# Substitutions in a nanobody against a Comamonadaceae winged helix-turn-helix domain-containing protein

Target sequence: MIAPMQHSVSFLDALGHGMADKRIDILRQIGQGGSISQAARAVGVSYKAAWQALDTLTNLAGAPLVERVVGGVGGGGARLTPAGRQLLEAADAMRQM

Starting nanobody (the binder), numbered sequentially along the chain: EVQLQASGGGFVQPGGSLRLSCAASGYTDDDYAVGWFRQAPGKEREFVSAISLGEDEFTYYADSVKGRFTISRDNSKNTVYLQMNSLRAEDTATYYCAPVMPGGGGTFYAVAGYWGQGTQVTVSS

The two are predicted to dock like this:
Amino acid sequence: MIAPMQHSVSFLDALGHGMADKRIDILRQIGQGGSISQAARAVGVSYKAAWQALDTLTNLAGAPLVERVVGGVGGGGARLTPAGRQLLEAADAMRQM
Amino acid sequence: EVQLQASGGGFVQPGGSLRLSCAASGYTDDDYAVGWFRQAPGKEREFVSAISLGEDEFTYYADSVKGRFTISRDNSKNTVYLQMNSLRAEDTATYYCAPVMPGGGGTFYAVAGYWGQGTQVTVSS
């Protein structure tokens, strides 16, 4: 085995193009509203598409991005994990560059 | 906070059938899927099947149960069902249900750290 997979590069590739990426928008909306259903409506996609987008981002991050919370904003049971918040912070920082 | 209770386990001979129920109580919403997991003594808990709760119904099955198990839901009763047909000895386990979120690569992550008591399924001649 000559070289390991460059998971951090793949993750950054998704973020580097992500200012227009609906998947990042979905994650951002979950962080603001606490609901996958609300995020789907806000971005204009189906619930299944939002679910699949979150699955794709979770795969790229290698860690859960969303967790259950009691009494989440907007009635939903989801909020961002530390990994999910870090992903959005990285995306925001790239936008400011 | 949602509480999920699995029931309907029992003793059945190979080739038989059982239907498990997963009833929700407390706060419920459609931001989760419900996943079935099972754990045999001395083995790790493994994913069995999942179904979404919202308008967009989608289902998933582990390869080991595909074609034999069918997951379904009745939203009017806040209940998810697992119909298990053509049961085999290797299906013997305690079955649990839990709210799940996307885990990456088409996998599922159980959201809560509590699993409840589960329901025992024993397949033996």
């Amino acid at each position: 085995m000559i070289a390991p997979m460059q998971h951090s590069v793949s993750f950054l590739d998704a973020l580097g193009h992500g200012m227009a990426d609906k998947r990042i928008d979905i994650l951002r909306q979950i962080g603001q509203g606490g609901s996958i259903s609300q995020a789907a409506r806000a971005v204009g996609v189906s619930y299944k598409a939002a679910w699949q987008a979150l699955d794709t981002l979770t795969n790229l991050a290698g860690a859960p991005l969303v967790e259950r919370v009691v009494g989440g904003v907007g009635g939903g049971g989801a909020r961002l994990t530390p990994a999910g918040r870090q992903l959005l912070e990285a995306a925001d920082a790239m936008r400011q560059m | 906070e949602v509480q999920l209770q699995a029931s309907g386990g029992g003793f059945v001979q190979p080739g038989g059938s059982l239907r498990l129920s997963c009833a929700a109580s407390g706060y419920t919403d459609d931001d989760y899927a419900v996943g079935w997991f099972r754990q045999a003594p001395g083995k790790e808990r493994e994913f069995v099947s999942a179904i979404s709760l919202g308008e967009d119904e989608f289902t998933y099955y582990a390869d080991s149960v595909k074609g034999r198990f069918t997951i379904s839901r009745d939203n009017s009763k806040n209940t998810v069902y697992l119909q298990m047909n053509s049961l085999r000895a290797e299906d013997t386990a305690t079955y649990y249900c839990a709210p799940v979120m996307p885990g990456g690569g088409g996998t599922f992550y159980a959201v809560a750290g509590y699993w409840g008591q589960g329901t025992q399924v024993t397949v033996s001649s």

Every structure and outcome described here was computed, and none was measured.

## Step 1: Y to S at position 27, G to V at position 105

These binder substitutions were predicted to impair binding severely. Y27 in CDR1 had only grazed the target's G76, while the backbone of G105 in CDR3 had hydrogen-bonded to the target's helical D55. Branched valine might have strained that backbone, but the variant could not be placed reliably. The starting nanobody remained the working design.

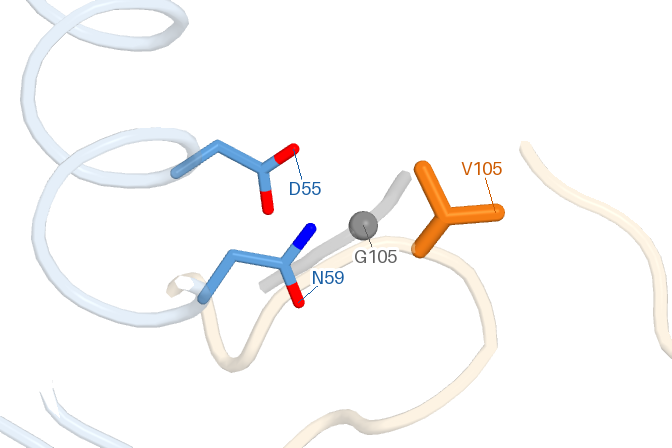
G to V at binder position 105 near target D55 and N59, with the old side chain gray, the new one orange and target residues blue. In every panel, a dashed line is a polar contact in that particular model; the text goes by what most predictions agree on, which may be fewer bonds.

## Step 2: D to N at position 56, G to Y at position 104

The modelled interaction got much weaker, and the pair was dropped. The binder's D56 in CDR2 had hydrogen-bonded to the backbone of target Y47 and K48, and its G104 backbone to target D55. Losing a charge beside the lysine or crowding CDR3 could each have mattered, but no dependable complex emerged to distinguish them.

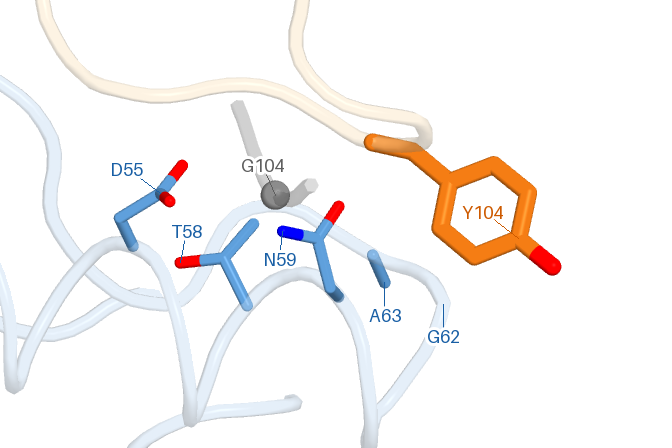
G to Y at binder position 104 near target D55, T58 and N59.

## Step 3: D to G at position 31, M to L at position 101

This pair was predicted to be beneficial and entered the working design. The binder's D31 in CDR1 had hydrogen-bonded to target S35, I36, S37 and Y47, whereas glycine only brushed them. In CDR3, L101 kept methionine's hydrophobic contact with target V66 but gave up I36.

Elsewhere, the binder's Y32 gained a backbone hydrogen bond to target Y47, and D56 settled against that ring. Removing a partly buried charge may have let CDR1 sit better, though neither substitution was tested alone.

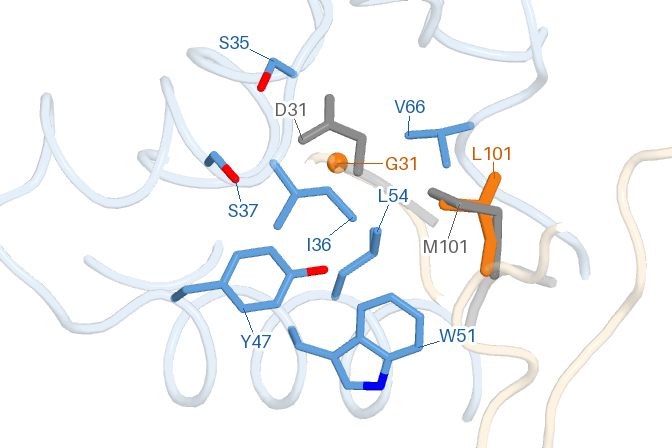
D to G at binder position 31 and M to L at position 101 near target S35, I36, S37, Y47 and V66.

## Step 4: S to R at position 52, G to R at position 54

These CDR2 substitutions were predicted to be deleterious and were not kept. Both arginines lay against target Y47, and R52 also reached W51, more contact than serine and glycine had made. However, the binder's Y32 and D56 lost their hydrogen bonds to Y47, suggesting that the long side chains displaced their neighbours.

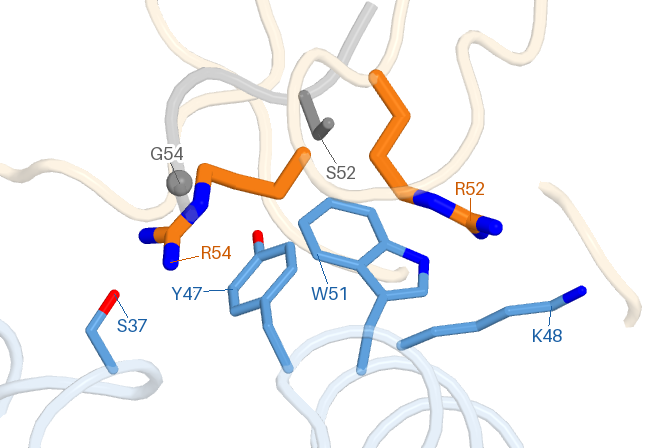
S to R at binder position 52 and G to R at position 54 near target Y47, K48 and W51.

## Step 5: P to F at position 102, G to A at position 105

Predicted binding suffered badly, leaving the working design unchanged. The binder's P102 had nestled against target W51, L54 and D55, just ahead of the glycines that bonded to D55. Phenylalanine lacks proline's backbone constraint and may have reshaped CDR3, but the variant's placement was too uncertain to show this or to clear the alanine.

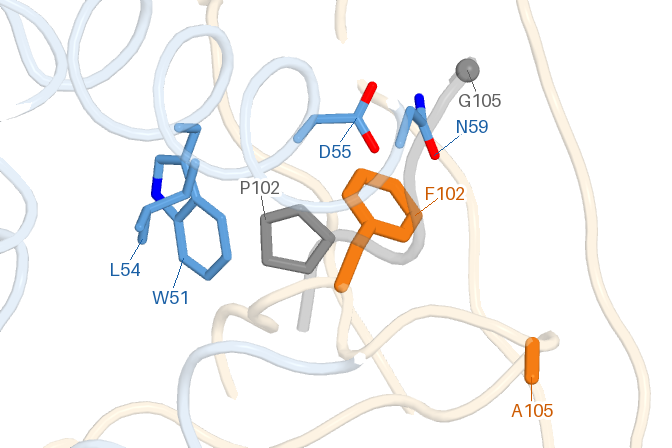
P to F at binder position 102 and G to A at position 105 near target W51, L54 and D55.

## Step 6: P to H at position 102, G to S at position 104, V to L at position 111

This CDR3 set was predicted to be strongly deleterious and was discarded. It altered the binder's proline against target W51, a glycine bonded to D55 and the valine resting on the strand residue R68. No credible binding mode was found, perhaps because the loop lost its shape.

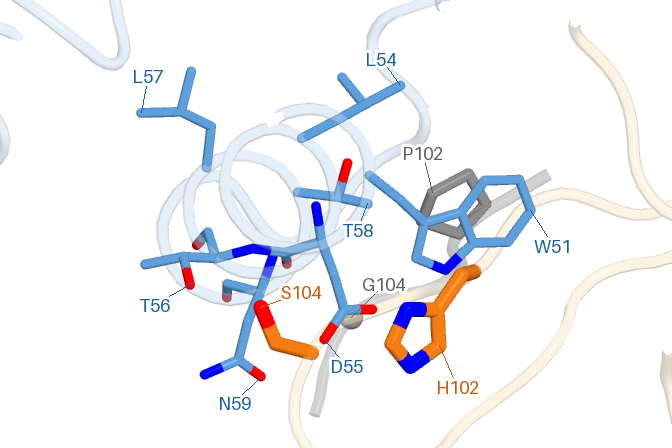
P to H at binder position 102 and G to S at position 104, laid onto the earlier design's pose near target W51, L54 and D55.

## Step 7: D to H at position 56, F to N at position 58

The modelled interaction weakened sharply, so neither CDR2 substitution was retained. H56 made no lasting contact where aspartate had bonded to the backbone of target Y47 and K48. N58 touched target K48 but gave up phenylalanine's contacts with Y47 and W51. The binder's Y32 also lost its bond to Y47, so the grip on this helix appeared to loosen broadly.

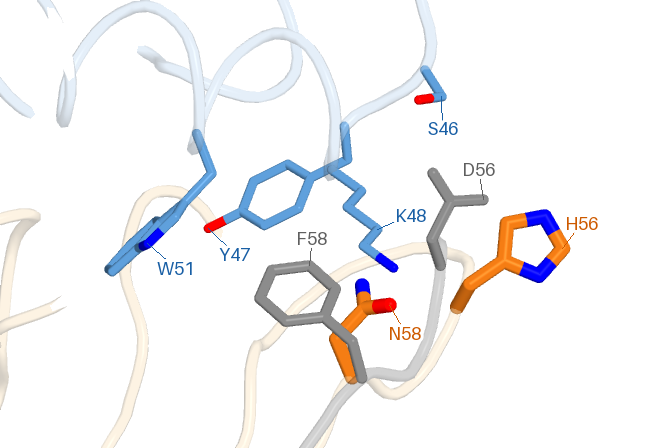
D to H at binder position 56 and F to N at position 58 near target Y47, K48 and W51.

## Step 8: G to M at position 31, G to L at position 105

The pair was predicted to impair binding and was set aside. The binder's M31 pressed against target S35, I36, G77 and A78, but neighbouring Y32 lost its backbone bond to Y47, possibly because CDR1 was pushed outward. L105 kept the backbone bond to target D55 and added contact with N59, so that bond did not strictly require glycine.

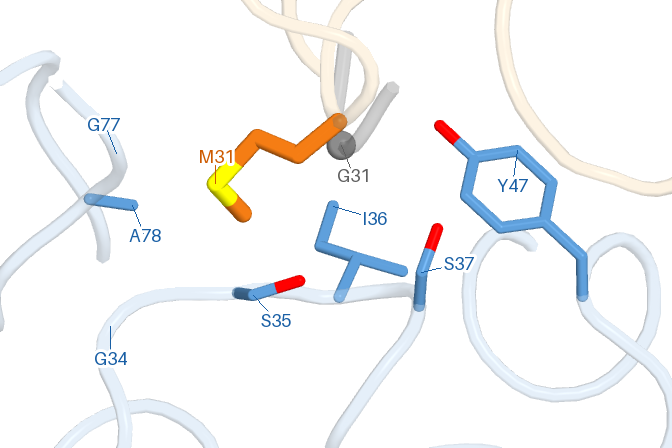
G to M at binder position 31 near target S35, I36, G77 and A78.

## Step 9: Y to R at position 27, Y to W at position 32

These CDR1 substitutions were predicted to be neutral, and the working design stood. The binder's position 27 went from a glancing contact to nothing persistent. W32 kept the contacts with target Y47 and R68, and leaned on G77 where tyrosine had hydrogen-bonded to it. The binder's Y109 lost a bond to the target's V66 backbone. Position 32 appeared to tolerate another aromatic ring.

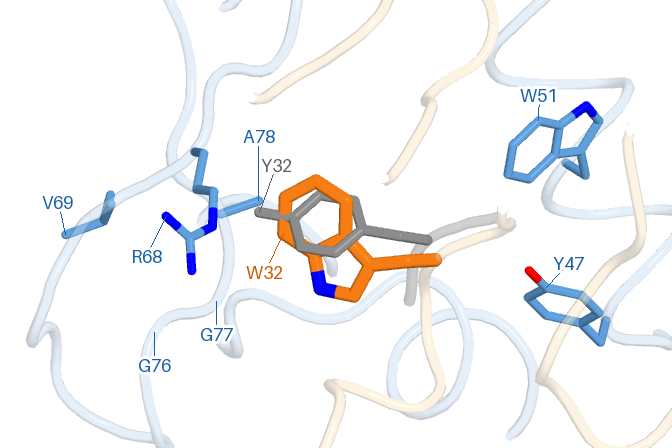
Y to W at binder position 32 near target Y47, R68 and G77.

## Step 10: G to Y at position 103, Y to R at position 109

The modelled interaction got weaker, and this CDR3 pair was rejected. The binder's G103 had skimmed target D55 and T58, whereas tyrosine reached the loop residue P64. R109 preserved tyrosine's contact with P64 and its bond to the target's V66 backbone. Binder Y32 lost its bond to target G77, but the contacts offered no clear explanation.

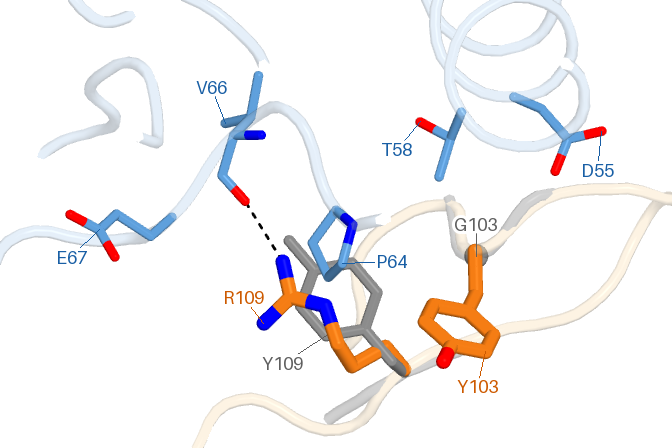
G to Y at binder position 103 and Y to R at position 109 near target D55, T58, P64 and V66.

## Step 11: Y to F at position 32, Y to R at position 109

This combination was predicted to improve binding and became the working design. The binder's F32 kept the backbone bond to target Y47 and lay against R68 and G77, suggesting that the ring mattered more than the hydroxyl. R109 again held target P64 and V66, as suits a long side chain tipped with hydrogen-bond donors.

Its presence in both steps pointed to Y103 as the likelier liability in step 10, without showing which substitution helped here.

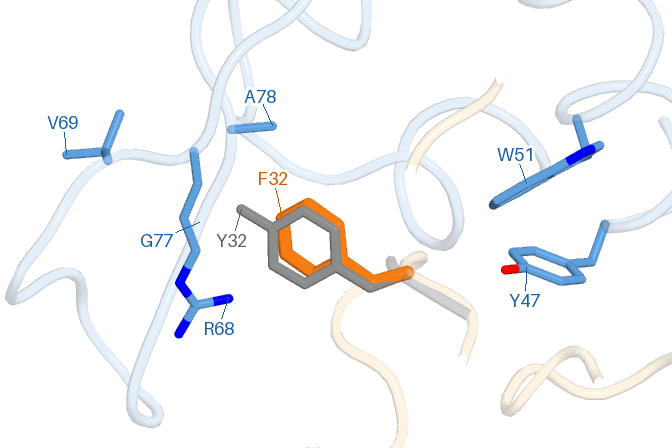
Y to F at binder position 32 near target Y47, R68 and G77.

## Step 12: D to Y at position 56, P to I at position 102, V to Y at position 111

A large loss of binding was predicted, and the set was dropped. The binder's D56 had bonded to target S46, Y47 and K48, P102 had sat against W51, L54 and D55, and V111 against R68. All the replacements were bulkier, but without a trustworthy complex the loss could not be assigned.

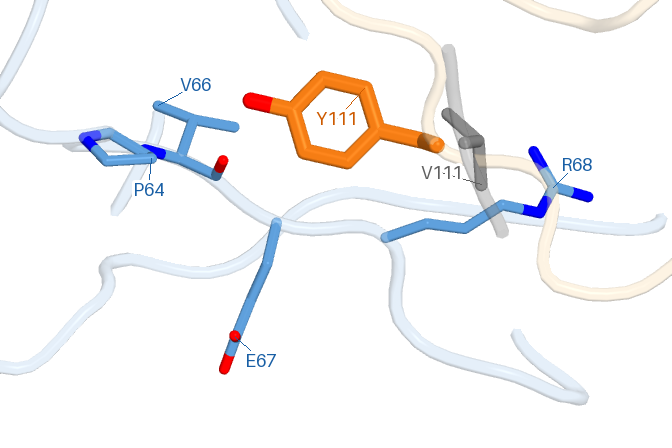
V to Y at binder position 111, laid onto the earlier design's pose near target V66, E67 and R68.

## Step 13: G to A at position 26, A to L at position 33, F to N at position 58

These substitutions were predicted to be beneficial, and all were carried forward. The binder's position 26 stayed clear of the target. In CDR1, L33 extended alanine's contact with target W51 to include Y47, while N58 in CDR2 only grazed Y47 and K48. Binder D30 and G31 gained backbone bonds to target S35 and S37, respectively, as D56 lost its bonds to Y47 and K48.

The grip seemed to shift from CDR2 to CDR1. Leucine may have replaced the hydrophobic cover of F58, which could explain why N58 fared differently in step 7.

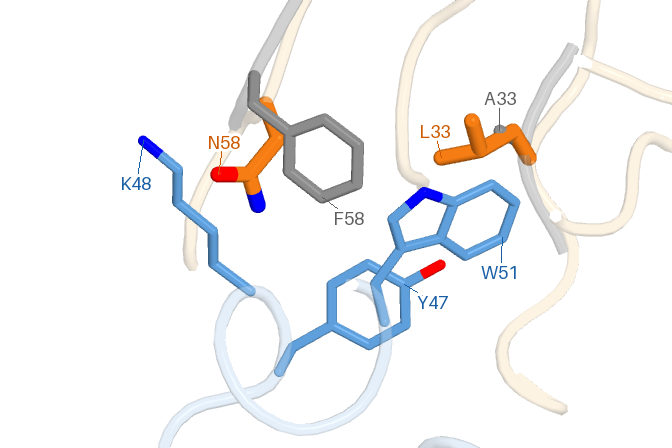
A to L at binder position 33 and F to N at position 58 near target Y47, K48 and W51.

## Step 14: D to W at position 30, P to I at position 102

The pair was predicted to be highly deleterious and was not adopted. The binder's D30 had bonded through its backbone to target S35 and I36 and rested against G77. Tryptophan may have crowded that site, but the complex was poorly defined, as in every variant lacking binder P102.

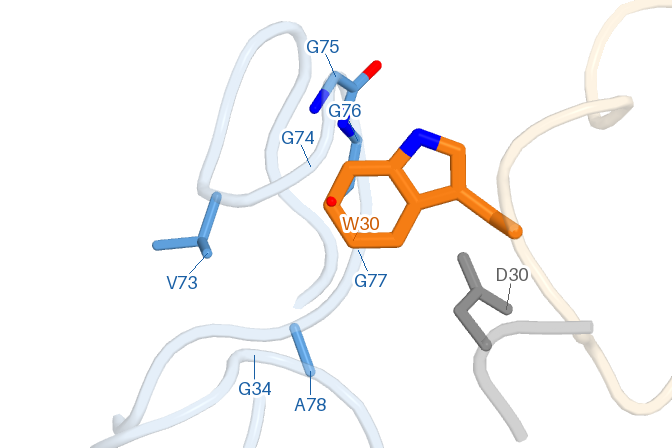
D to W at binder position 30, laid onto the earlier design's pose near target G76, G77 and A78.

## Step 15: L to Y at position 33, G to Y at position 104

The modelled interaction became far weaker, and the working design was retained. The binder's L33 had fitted against target Y47 and W51, and G104 had bonded to D55. Either new ring might have been too large, though no reliable arrangement was available to check.

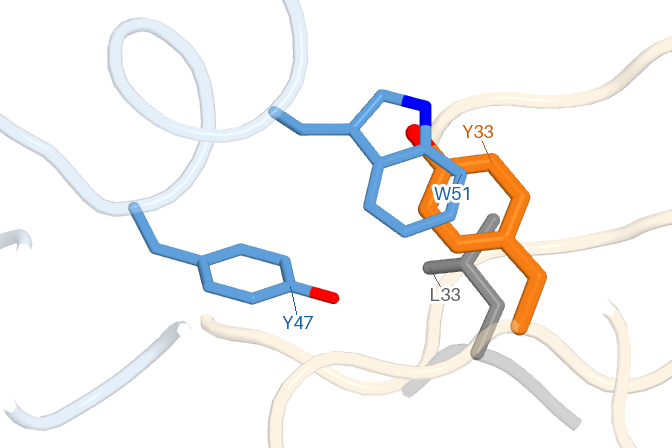
L to Y at binder position 33 near target Y47 and W51.

## Step 16: S to G at position 52, G to S at position 103

Despite their small size, these substitutions were predicted to impair binding greatly and were discarded. The binder's position 52 lost its contact with target Y47, while S103 skimmed D55 and T58 as glycine had. Binder D29 gained a backbone bond to target S35 and a salt bridge with R41, but D30 lost its bond to S35. These changes only partly explained so large a loss.

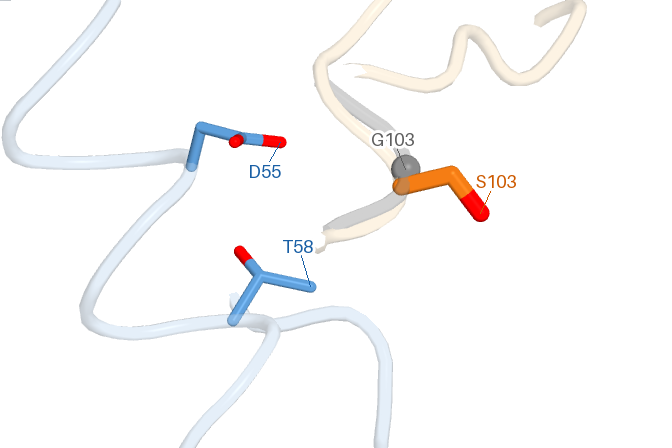
G to S at binder position 103 near target D55 and T58.

## Step 17: D to I at position 30, S to M at position 52

Predicted binding fell steeply, and neither substitution was kept. The binder's I30 only brushed target S35 and I36, without aspartate's backbone bonds. Binder D29 and G31 lost their bonds to target S37, and F32 left G77. M52 reached target K48 and W51 as well as Y47, but this extra contact apparently could not offset a loosened CDR1.

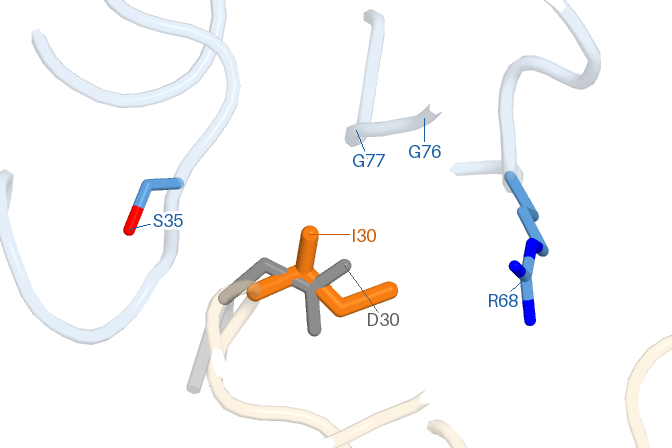
D to I at binder position 30 near target S35, G76 and G77.

## Step 18: L to I at position 33, G to Y at position 106

This pair was predicted to be severely deleterious and was rejected. Isoleucine branches closer to the backbone and may have fitted target Y47 and W51 less well, while tyrosine may have disturbed the binder's backbone bond from position 106 to target D55. The variant's position on the target remained unresolved.

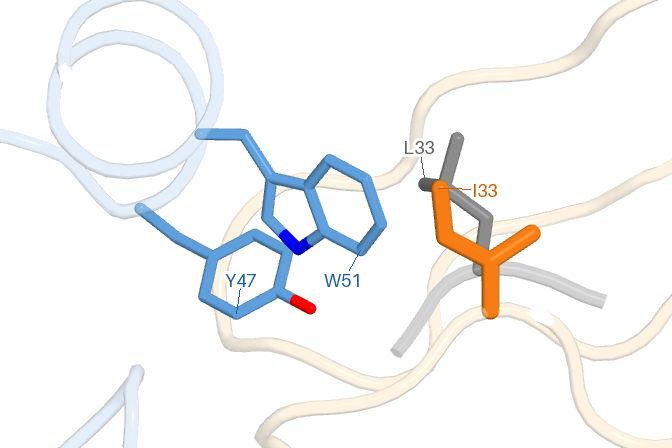
L to I at binder position 33 near target Y47 and W51.

## The resulting design

The best design came from step 13 and included the substitutions of steps 3 and 11. Its interface was modelled with confidence, and its predicted binding was far better than the starting nanobody's.

Final sequence: EVQLQASGGGFVQPGGSLRLSCAASAYTDDGFLVGWFRQAPGKEREFVSAISLGEDENTYYADSVKGRFTISRDNSKNTVYLQMNSLRAEDTATYYCAPVLPGGGGTFRAVAGYWGQGTQVTVSS

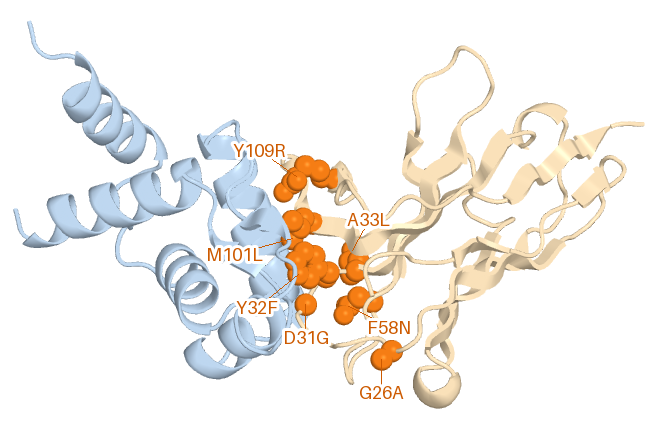
The whole final complex, with the target pale blue, the binder pale orange and side chains that differ from the start as orange spheres.

## What the predictions favored for this target

On the target's helical Y47, W51, L54 and D55, the predictions favored hydrophobic cover from binder L33, P102 and F108, with small S52 beside Y47. The backbone of binder G104, G105 and G106 bonded to target D55. Every variant altering P102, S52 or a glycine from 103 to 106 fared worse, although each carried other substitutions too.

Target S35, I36 and S37 were best met by a close CDR1, with binder D29 bonding to S37, D30 offering its backbone and G31 adding no bulk. Around target P64, V66 and R68, the models favored an aromatic ring at binder position 32, aliphatic L101 and V111, a long hydrogen-bond donor at 109, and Y114 bonding to R68. Binder D56 and F58 no longer anchored the best design, in which L33 covered the target's aromatic pair.

The predictions argued against adding bulk at binder positions 30, 31, 52 and 54 or in the CDR3 glycine run. Larger side chains there often touched more of the target, yet those variants lost hydrogen bonds nearby and had weaker modelled binding.